The target is a protein from Desemzia, annotated as a predicted thioesterase. The site in question lies mostly across a set of beta strands, with a few loop residues at its edges. It mixes hydrophobic side chains with several lysines, and one of the loops adds a pair of acidic residues.

Target sequence: MKDYASKLFVVEEKHTAAAMGSGDLAVLATPALVAMVENTAKESIQNLVNPGQTTVGIEIQMNHSAATALGKKVLCKVKLVQQEKRVLVFQFKAMVEDQLIASGIHKRAIVETEKFMSE

The starting design is a helical minibinder of 75 residues: SEEERLALIEEARTVIRAAVLLDQEFEGDKYSLEEFLDNMSDEEKQLLMDSLGISAEDFEEAIRIVREVFRAEAQ

Predicted complex (target, then binder):
């Protein structure tokens, strides 16, 4: 299926809520999972951007429905479901073994790298 | 070692199954689990092989095992 892209991530200490300061426990932090999903989406559409362009995340809506222990592997999968001008809309899901741990919507905007950084 | 190889195959089976179950989460009952597995792109297979550090031969063995499991489950 060409509409999908996936990446596999290992939960390391740097990804835990304790390490990131978003919680007290050594489990996968929601913001770290957001970063994994964003990375998967960004890389999935690398062929859709022109030289001098990149994408920036502008929206994430995530239901993070299960805790994931240190050392587990997270499979993130994204589907590009809409492009409207410079806005790309993804559905995403993440799974650890046979358990769905997250789902939602992610939006990215195509920007000109130099112009974006100068403003 | 053979123990390390078998452990990688077992891990690959888990990840392959997860990838197919995620396809089902996106598409619902559009295809059987075996059909979703057979529709997995070479790009996704290569990404999973690289992430797991598993040879293509052992990855294909994991695919064969998962296919057999899906066939048995479907009856």
């Amino acid at each position: 299926m060409k509409d999908y892209a996936s990446k596999l991530f290992v939960v390391e200490e740097k990804h835990t809520a304790a390490a990131m300061g978003s919680g007290d426990l050594a489990v996968l932090a929601t913001p770290a999972l957001v970063a994994m999903v964003e990375n998967t989406a960004k890389e999935s559409i690398q062929n859709l951007v022109n030289p001098g362009q990149t994408t920036v995340g502008i929206e994430i809506q995530m239901n993070h429905s299960a805790a994931t222990a240190l050392g587990k592997k997270v499979l993130c999968k994204v589907k590009l479901v809409q492009q409207e001008k410079r806005v790309l809309v993804f559905q995403f899901k993440a799974m650890v073994e046979d358990q769905l741990i997250a789902s939602g919507i992610h939006k990215r905007a195509i920007v000109e790298t130099e112009k974006f950084m100068s403003e | 070692s053979e123990e390390e190889r078998l452990a990688l195959i077992e891990e690959a089976r888990t990840v392959i199954r997860a990838a197919v179950l995620l396809d089902q989460e996106f598409e619902g009952d559009k295809y059987s689990l075996e059909e979703f597995l057979d529709n997995m792109s070479d790009e996704e297979k290569q990404l999973l092989m690289d992430s797991l550090g598993i040879s293509a031969e052992d990855f294909e063995e994991a695919i064969r095992i998962v296919r057999e499991v899906f066939r048995a489950e479907a009856q």

All structures and binding outcomes here come from computation, and none has been measured.

In the starting model, the binder's first helix makes most of the contact, running from the target's Lys73 and Glu97 at one end of the site to its Tyr4 and Lys79 at the other. The third helix lies against the target's Ser6, Lys7 and Leu8. Each round makes one swap in the binder and compares the result with the running best, which is initially the starting design.

Round 1 tries Ala19→Gly, and predicted affinity is much lower. Ala19 sits in the first helix, where it just grazes the target's Leu75 and Lys77. Glycine keeps only the faint contact with Leu75. Elsewhere, the binder's Leu48 gains contact with the target's Leu8, while some contacts with the target's Lys73 and Met1 disappear. Alanine favors a helix far more than glycine does, so its methyl group may both steady the helix and fill a small space.

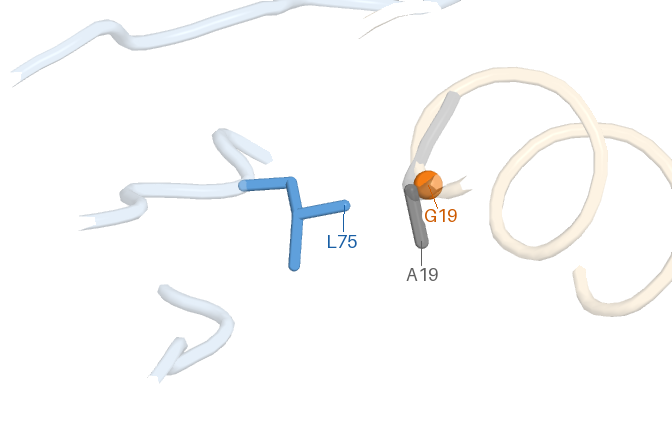
Ala19→Gly beside the target's Leu75, with the old side chain in gray, the new one in orange and target residues in blue. Each close-up shows one of several predicted models, with close polar atoms joined by dashes; the text goes by what most predictions agree on, which may be fewer bonds.

In round 2, Glu27→Phe is predicted to impair binding severely. Glu27, in the first helix, forms a salt bridge with the target's Lys79, hydrogen-bonds to its Tyr4 and rests against its Met1. With phenylalanine, the prediction finds no reliable placement for the binder, so there are no new contacts to read. The ring has neither a charge nor a hydrogen-bonding group, which is a plausible cause.

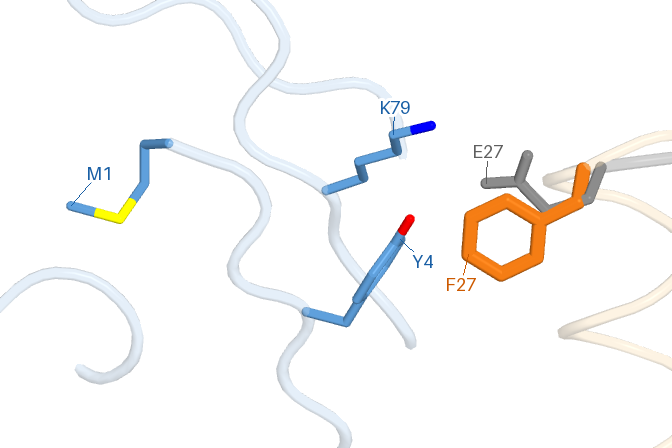
Glu27→Phe, shown with the target's Met1, Tyr4 and Lys79.

Round 3 makes the swap Glu27→Asp, which comes out far behind in the prediction. Aspartate keeps the salt bridge to the target's Lys79 but loses the hydrogen bond to Tyr4 and the contact with Met1. A backbone hydrogen bond between the binder's Asn39 and the target's Met1 also goes. Aspartate is one methylene shorter than glutamate, so reach appears to matter here along with charge.

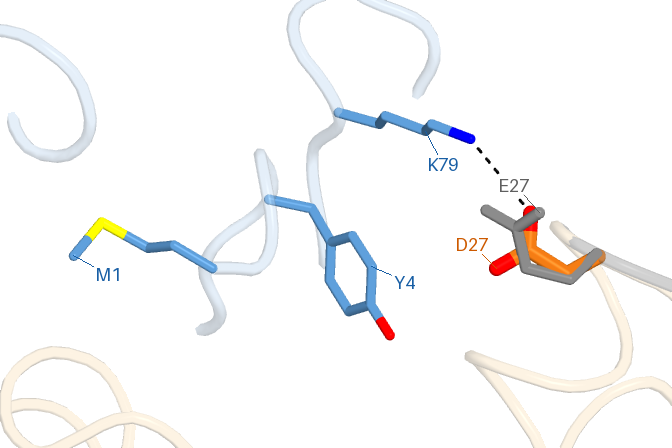
Glu27→Asp near Met1, Tyr4 and Lys79 of the target.

Glu27→Trp, in round 4, is predicted to be highly damaging. The indole lies against the target's Lys79, but it replaces neither the salt bridge nor the hydrogen bond to Tyr4. The binder's neighboring Phe26 also loses touch with that tyrosine. A broad ring against the lysine seems a poor exchange for glutamate's polar interactions.

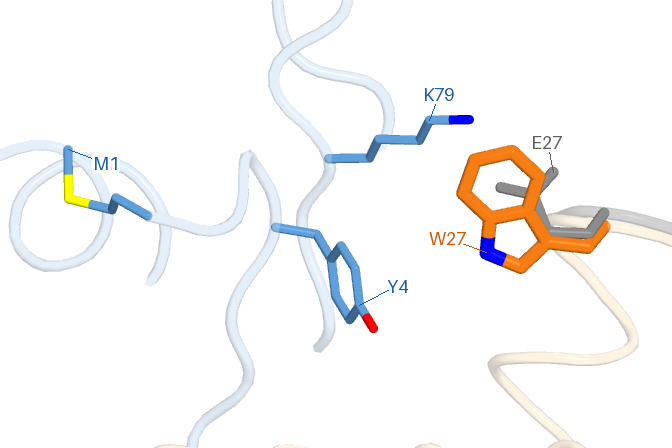
A close-up of Glu27→Trp with the target's Met1, Tyr4 and Lys79.

Round 5 brings Leu48→Phe, and predicted affinity is lower. Leu48, in the third helix, only brushes the target's Leu75. Phenylalanine makes fuller contact with it, and the binder's Leu52 now reaches the target's Lys73. However, the binder's Glu44 loses its hydrogen bond to the target's Ser6, and contacts with Met1 go too. The larger ring may shift the way the helix sits, costing more than it adds.

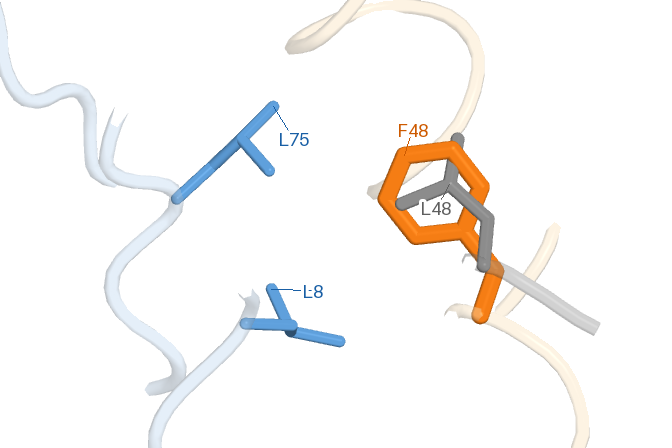
Leu48→Phe alongside the target's Leu8 and Leu75.

In round 6, Phe26→Asp is predicted to destabilize the complex greatly. Phe26 has the broadest footprint of any binder residue, nestling from the first helix among the target's Tyr4, Lys77, Lys79, Gln91, Phe92 and Lys93. The aspartate variant yields no trustworthy model of the complex. An acid might look suited to such a lysine-rich spot, but a lysine is mostly hydrocarbon until its tip. Those stems probably help line a greasy hollow that a ring can fill and a small charged group cannot.

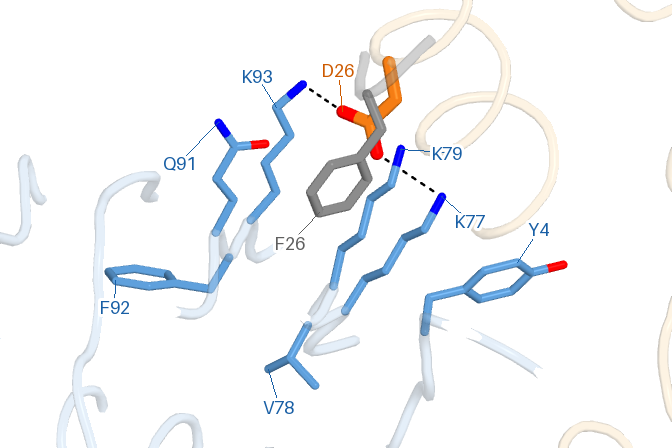
Phe26→Asp among the target's Tyr4, Lys77, Val78, Lys79, Gln91, Phe92 and Lys93.

Round 7, Ala19→Met, falls far behind the running best in the prediction. Methionine turns alanine's glancing contact with the target's Leu75 into a firm one, but the binder loses the Glu44 hydrogen bond to the target's Ser6, along with contacts to Met1. As in round 5, more bulk against Leu75 comes with losses elsewhere. Since glycine also fares poorly, position 19 seems to accept only a narrow range of sizes.

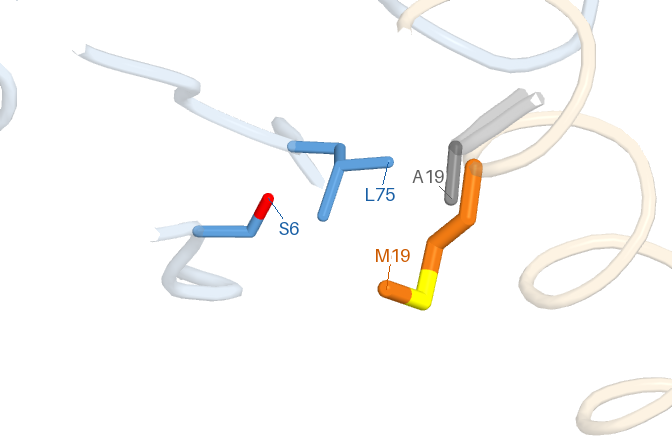
Ala19→Met with the target's Ser6 and Leu75.

With Glu44→Gln in round 8, predicted affinity drops sharply. From the third helix, Glu44 links two target strands, touching and hydrogen-bonding to Ser6 while forming a salt bridge with Lys77. Glutamine is nearly the same shape and can still make hydrogen bonds, yet it holds no lasting contact with the target. This suggests that attraction to the lysine is what keeps the side chain in place for the serine.

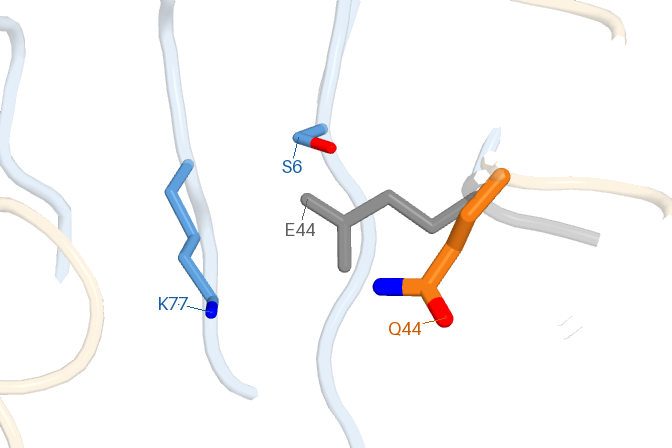
Glu44→Gln next to Ser6 and Lys77 of the target.

Round 9 tests Lys45→Phe, which is predicted to impair binding heavily. Neither side chain at this third-helix position makes a consistent contact with the target. Elsewhere, the binder's Glu44 gains a salt bridge to the target's Lys2 and loses its hydrogen bond to Ser6, the binder's Ala18 picks up the target's Glu97, and contacts with Met1 are lost. The effect looks indirect, and the contacts do not reveal how it arises.

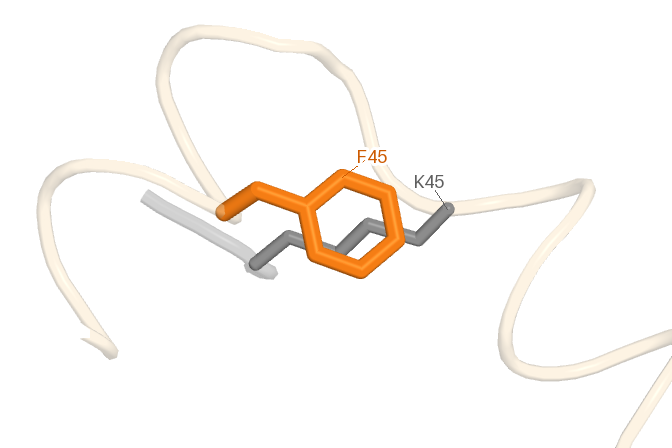
Lys45→Phe, with no target residue near enough to be drawn.

In round 10, Glu27→Arg is predicted to be strongly destabilizing. Arginine leans against the target's Tyr4, but the hydrogen bond and the Lys79 salt bridge are gone. The binder's Glu44 also loses its polar links to the target's Ser6 and Lys77. A positive charge is probably unwelcome among these lysines, and like the other replacements at position 27, arginine lacks glutamate's combination of negative charge and length.

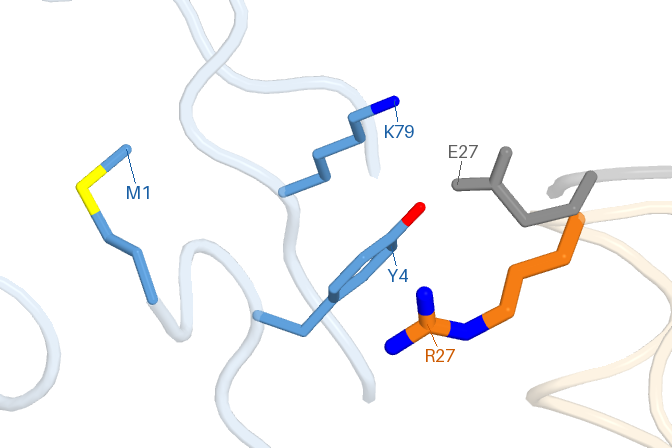
Glu27→Arg, drawn with the target's Met1, Tyr4 and Lys79.

Round 11 tries Leu47→Val, and predicted affinity is higher. Leu47, in the third helix, rests on the target's Ser6 and Lys7, whereas the shorter valine only skims them. The contacts offer no clear explanation, though a smaller side chain may let the helix settle more comfortably against the strand. The binder's Glu27 and Asn39 lose their contacts with the target's Met1 here too, so those losses alone are unlikely to explain the earlier setbacks. The Val47 design becomes the running best.

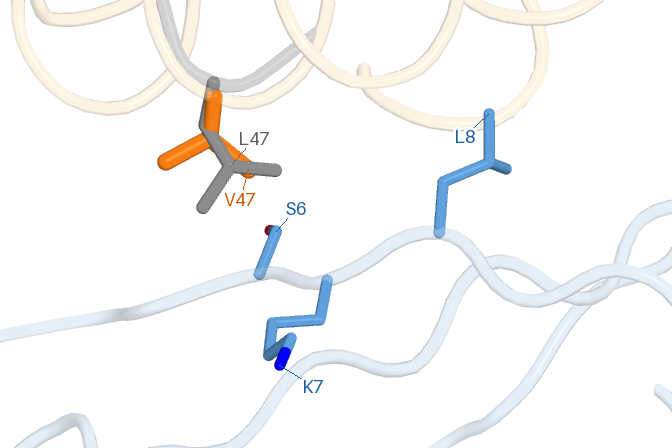
Leu47→Val beside the target's Ser6, Lys7 and Leu8.

Thr14→Ile, made on the Val47 design in round 12, is predicted to improve binding. Both threonine and isoleucine lie against the target's Glu97 from the first helix, so the gain does not come from a new partner. Isoleucine is more hydrophobic and generally more at home in a helix, and it may cover the glutamate's carbon stem better or firm up the binder itself. The running best now carries both Ile14 and Val47.

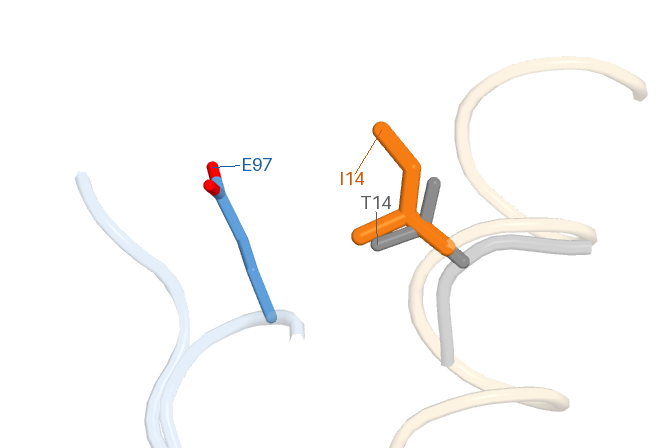
Thr14→Ile next to the target's Glu97.

In round 13, Phe26→Met comes out far behind this running best in the prediction. Methionine keeps most of the ring's neighbors but no longer touches the target's Lys79. The binder's Ala19 gains a backbone hydrogen bond to the target's Lys77, and its Asp23 meets the target's Tyr4, without making up the difference. Hydrophobicity alone seems insufficient: a thin, flexible chain probably fills this hollow less well than a flat, rigid ring.

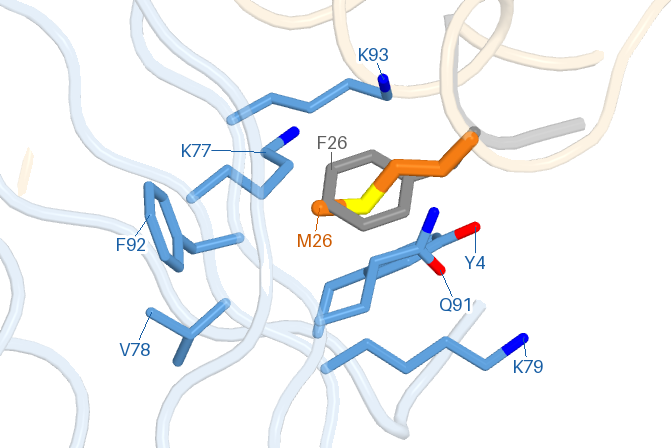
Phe26→Met amid Tyr4, Lys77, Val78, Lys79, Gln91, Phe92 and Lys93 of the target.

Round 14 introduces Val15→Pro, which is predicted to be very damaging. Val15 sits against the target's Leu8, and with proline in its place the binder cannot be positioned with any certainty. Proline lacks the backbone amide hydrogen that a helix relies on. In the middle of the main binding helix, it likely disturbs much more than one hydrophobic contact.

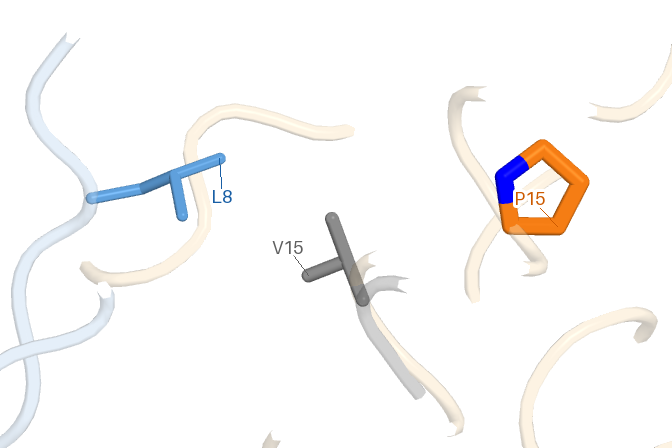
Val15→Pro near the target's Leu8, with the variant laid onto the earlier design's pose.

For Leu21→His, in round 15, predicted affinity is much lower. Leu21 extends from the first helix to the target's Met95 and Asp98, and histidine touches the same residues, so the list of partners does not explain the drop. The quality of the contact may be what changes, since a polar imidazole is a poorer match for methionine than leucine's branched hydrocarbon.

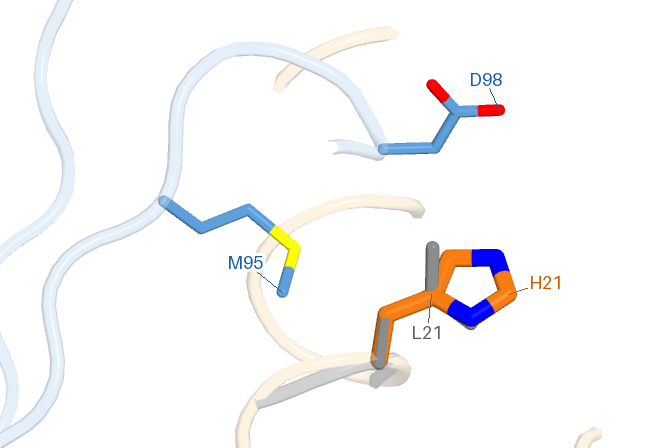
Leu21→His with the target's Met95 and Asp98.

Round 16 makes the swap Ala19→Ile, and the complex is predicted to be far less stable. Isoleucine presses on the target's Leu75, which alanine hardly reaches. The binder's Glu27 gains closer contact with the target's Tyr4, while its Leu52 loses a contact that the running best makes with the target's Lys73. This fits the idea of a tight space at position 19, where extra bulk nudges the binder out of position.

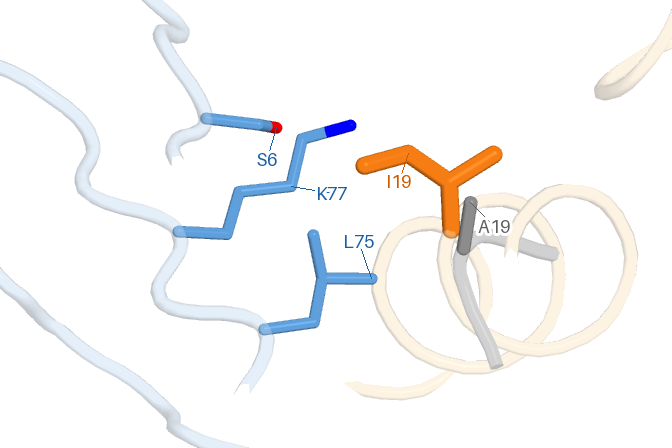
Ala19→Ile alongside the target's Ser6, Leu75 and Lys77.

In round 17, Leu21→Ala is predicted to impair binding. Alanine still touches the target's Met95 but falls short of Asp98. The penalty is milder than with histidine, even though histidine keeps both partners. One reading is that position 21 needs nonpolar character first and benefits from leucine's size second.

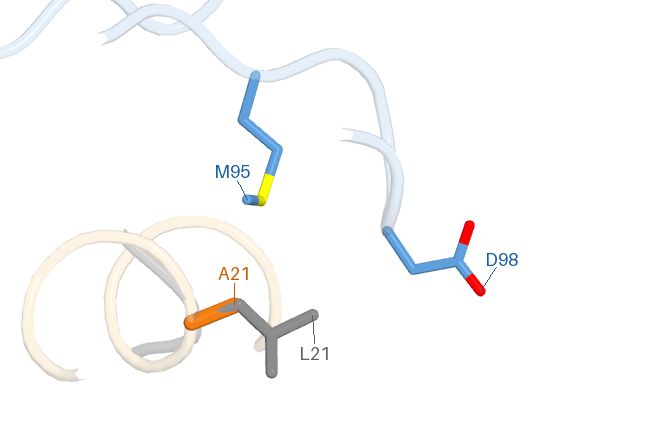
Leu21→Ala near Met95 and Asp98 of the target.

Phe26→Ile, in round 18, lowers predicted affinity by a wide margin. Isoleucine stays in contact with the target's Lys77, Lys79 and Lys93 but misses Tyr4, Gln91 and Phe92. The binder's Asp23 and Glu27 close in on Tyr4 and its Ala19 gains a backbone hydrogen bond to Lys77, while contacts with the target's Leu100 and Lys73 are lost. Together with aspartate and methionine, this result points to a need for the ring's size and shape.

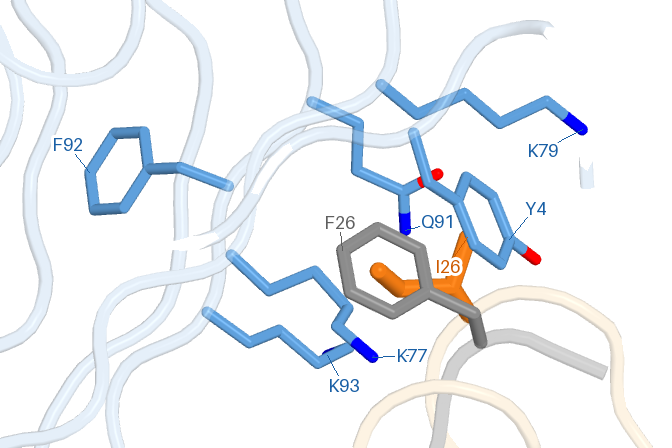
Phe26→Ile among the target's Tyr4, Lys77, Lys79, Gln91, Phe92 and Lys93.

Round 19 tests Ala18→Val, which lands far behind in the prediction. Ala18, in the first helix, touches the target's Met95. Valine adds the target's Leu75 and Glu97, the binder's Arg17 forms a salt bridge with the target's Asp98, and the backbone hydrogen bond from Ala19 to the target's Lys77 appears again. Meanwhile, the binder's Ile14 parts from the target's Glu97, and its Leu52 from the target's Lys73. Valine may act as a wedge where the helix lies close to the strands, making more contacts but a poorer fit.

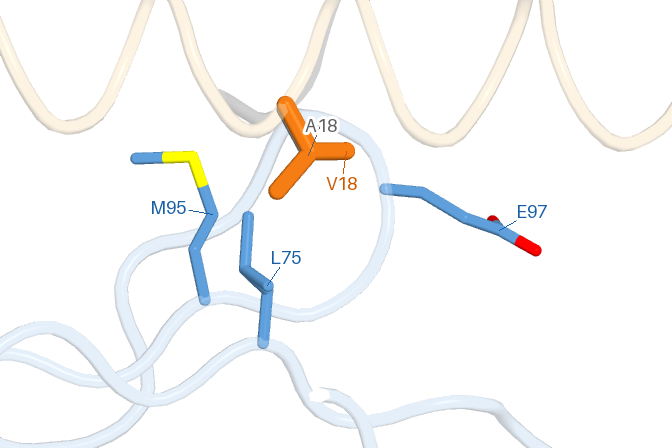
Ala18→Val with the target's Leu75, Met95 and Glu97.

The best design overall is the one from round 12, carrying Thr14→Ile + Leu47→Val. Its predicted affinity is much higher than that of the starting design, and its interface is modelled with confidence.

Final sequence: SEEERLALIEEARIVIRAAVLLDQEFEGDKYSLEEFLDNMSDEEKQVLMDSLGISAEDFEEAIRIVREVFRAEAQ

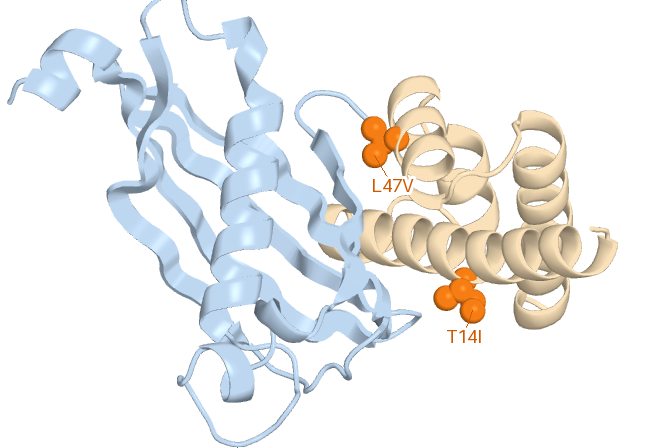
The whole final complex, with the target in pale blue, the binder in pale orange and the side chains that differ from the start as orange spheres.

For this target, the predictions favor a helix with a hydrophobic face on the strands and acidic residues placed to meet the lysines. The binder's Phe26 is central, with its ring set among the target's Tyr4, Phe92 and lysine stems. Positions 27 and 44 both favor glutamate, the first to join the target's Tyr4 and Lys79 and the second to join its Ser6 and Lys77. Position 21 does best with leucine against the target's Met95. The binder's Leu22 and Leu52, and the salt bridges from its Glu11 and Asp23, also belong to the modelled interface, although no swap tests them.

Elsewhere, the predictions reward a close match in size. They prefer alanine at binder positions 18 and 19, isoleucine over threonine at 14, valine over leucine at 47, and leucine over phenylalanine at 48. They argue against adding bulk toward the target's Leu75, putting proline at 15 or glycine at 19, and shortening, neutralizing or reversing the charge of the key glutamates. They also favor lysine over phenylalanine at 45, even though that position has no lasting contact with the target.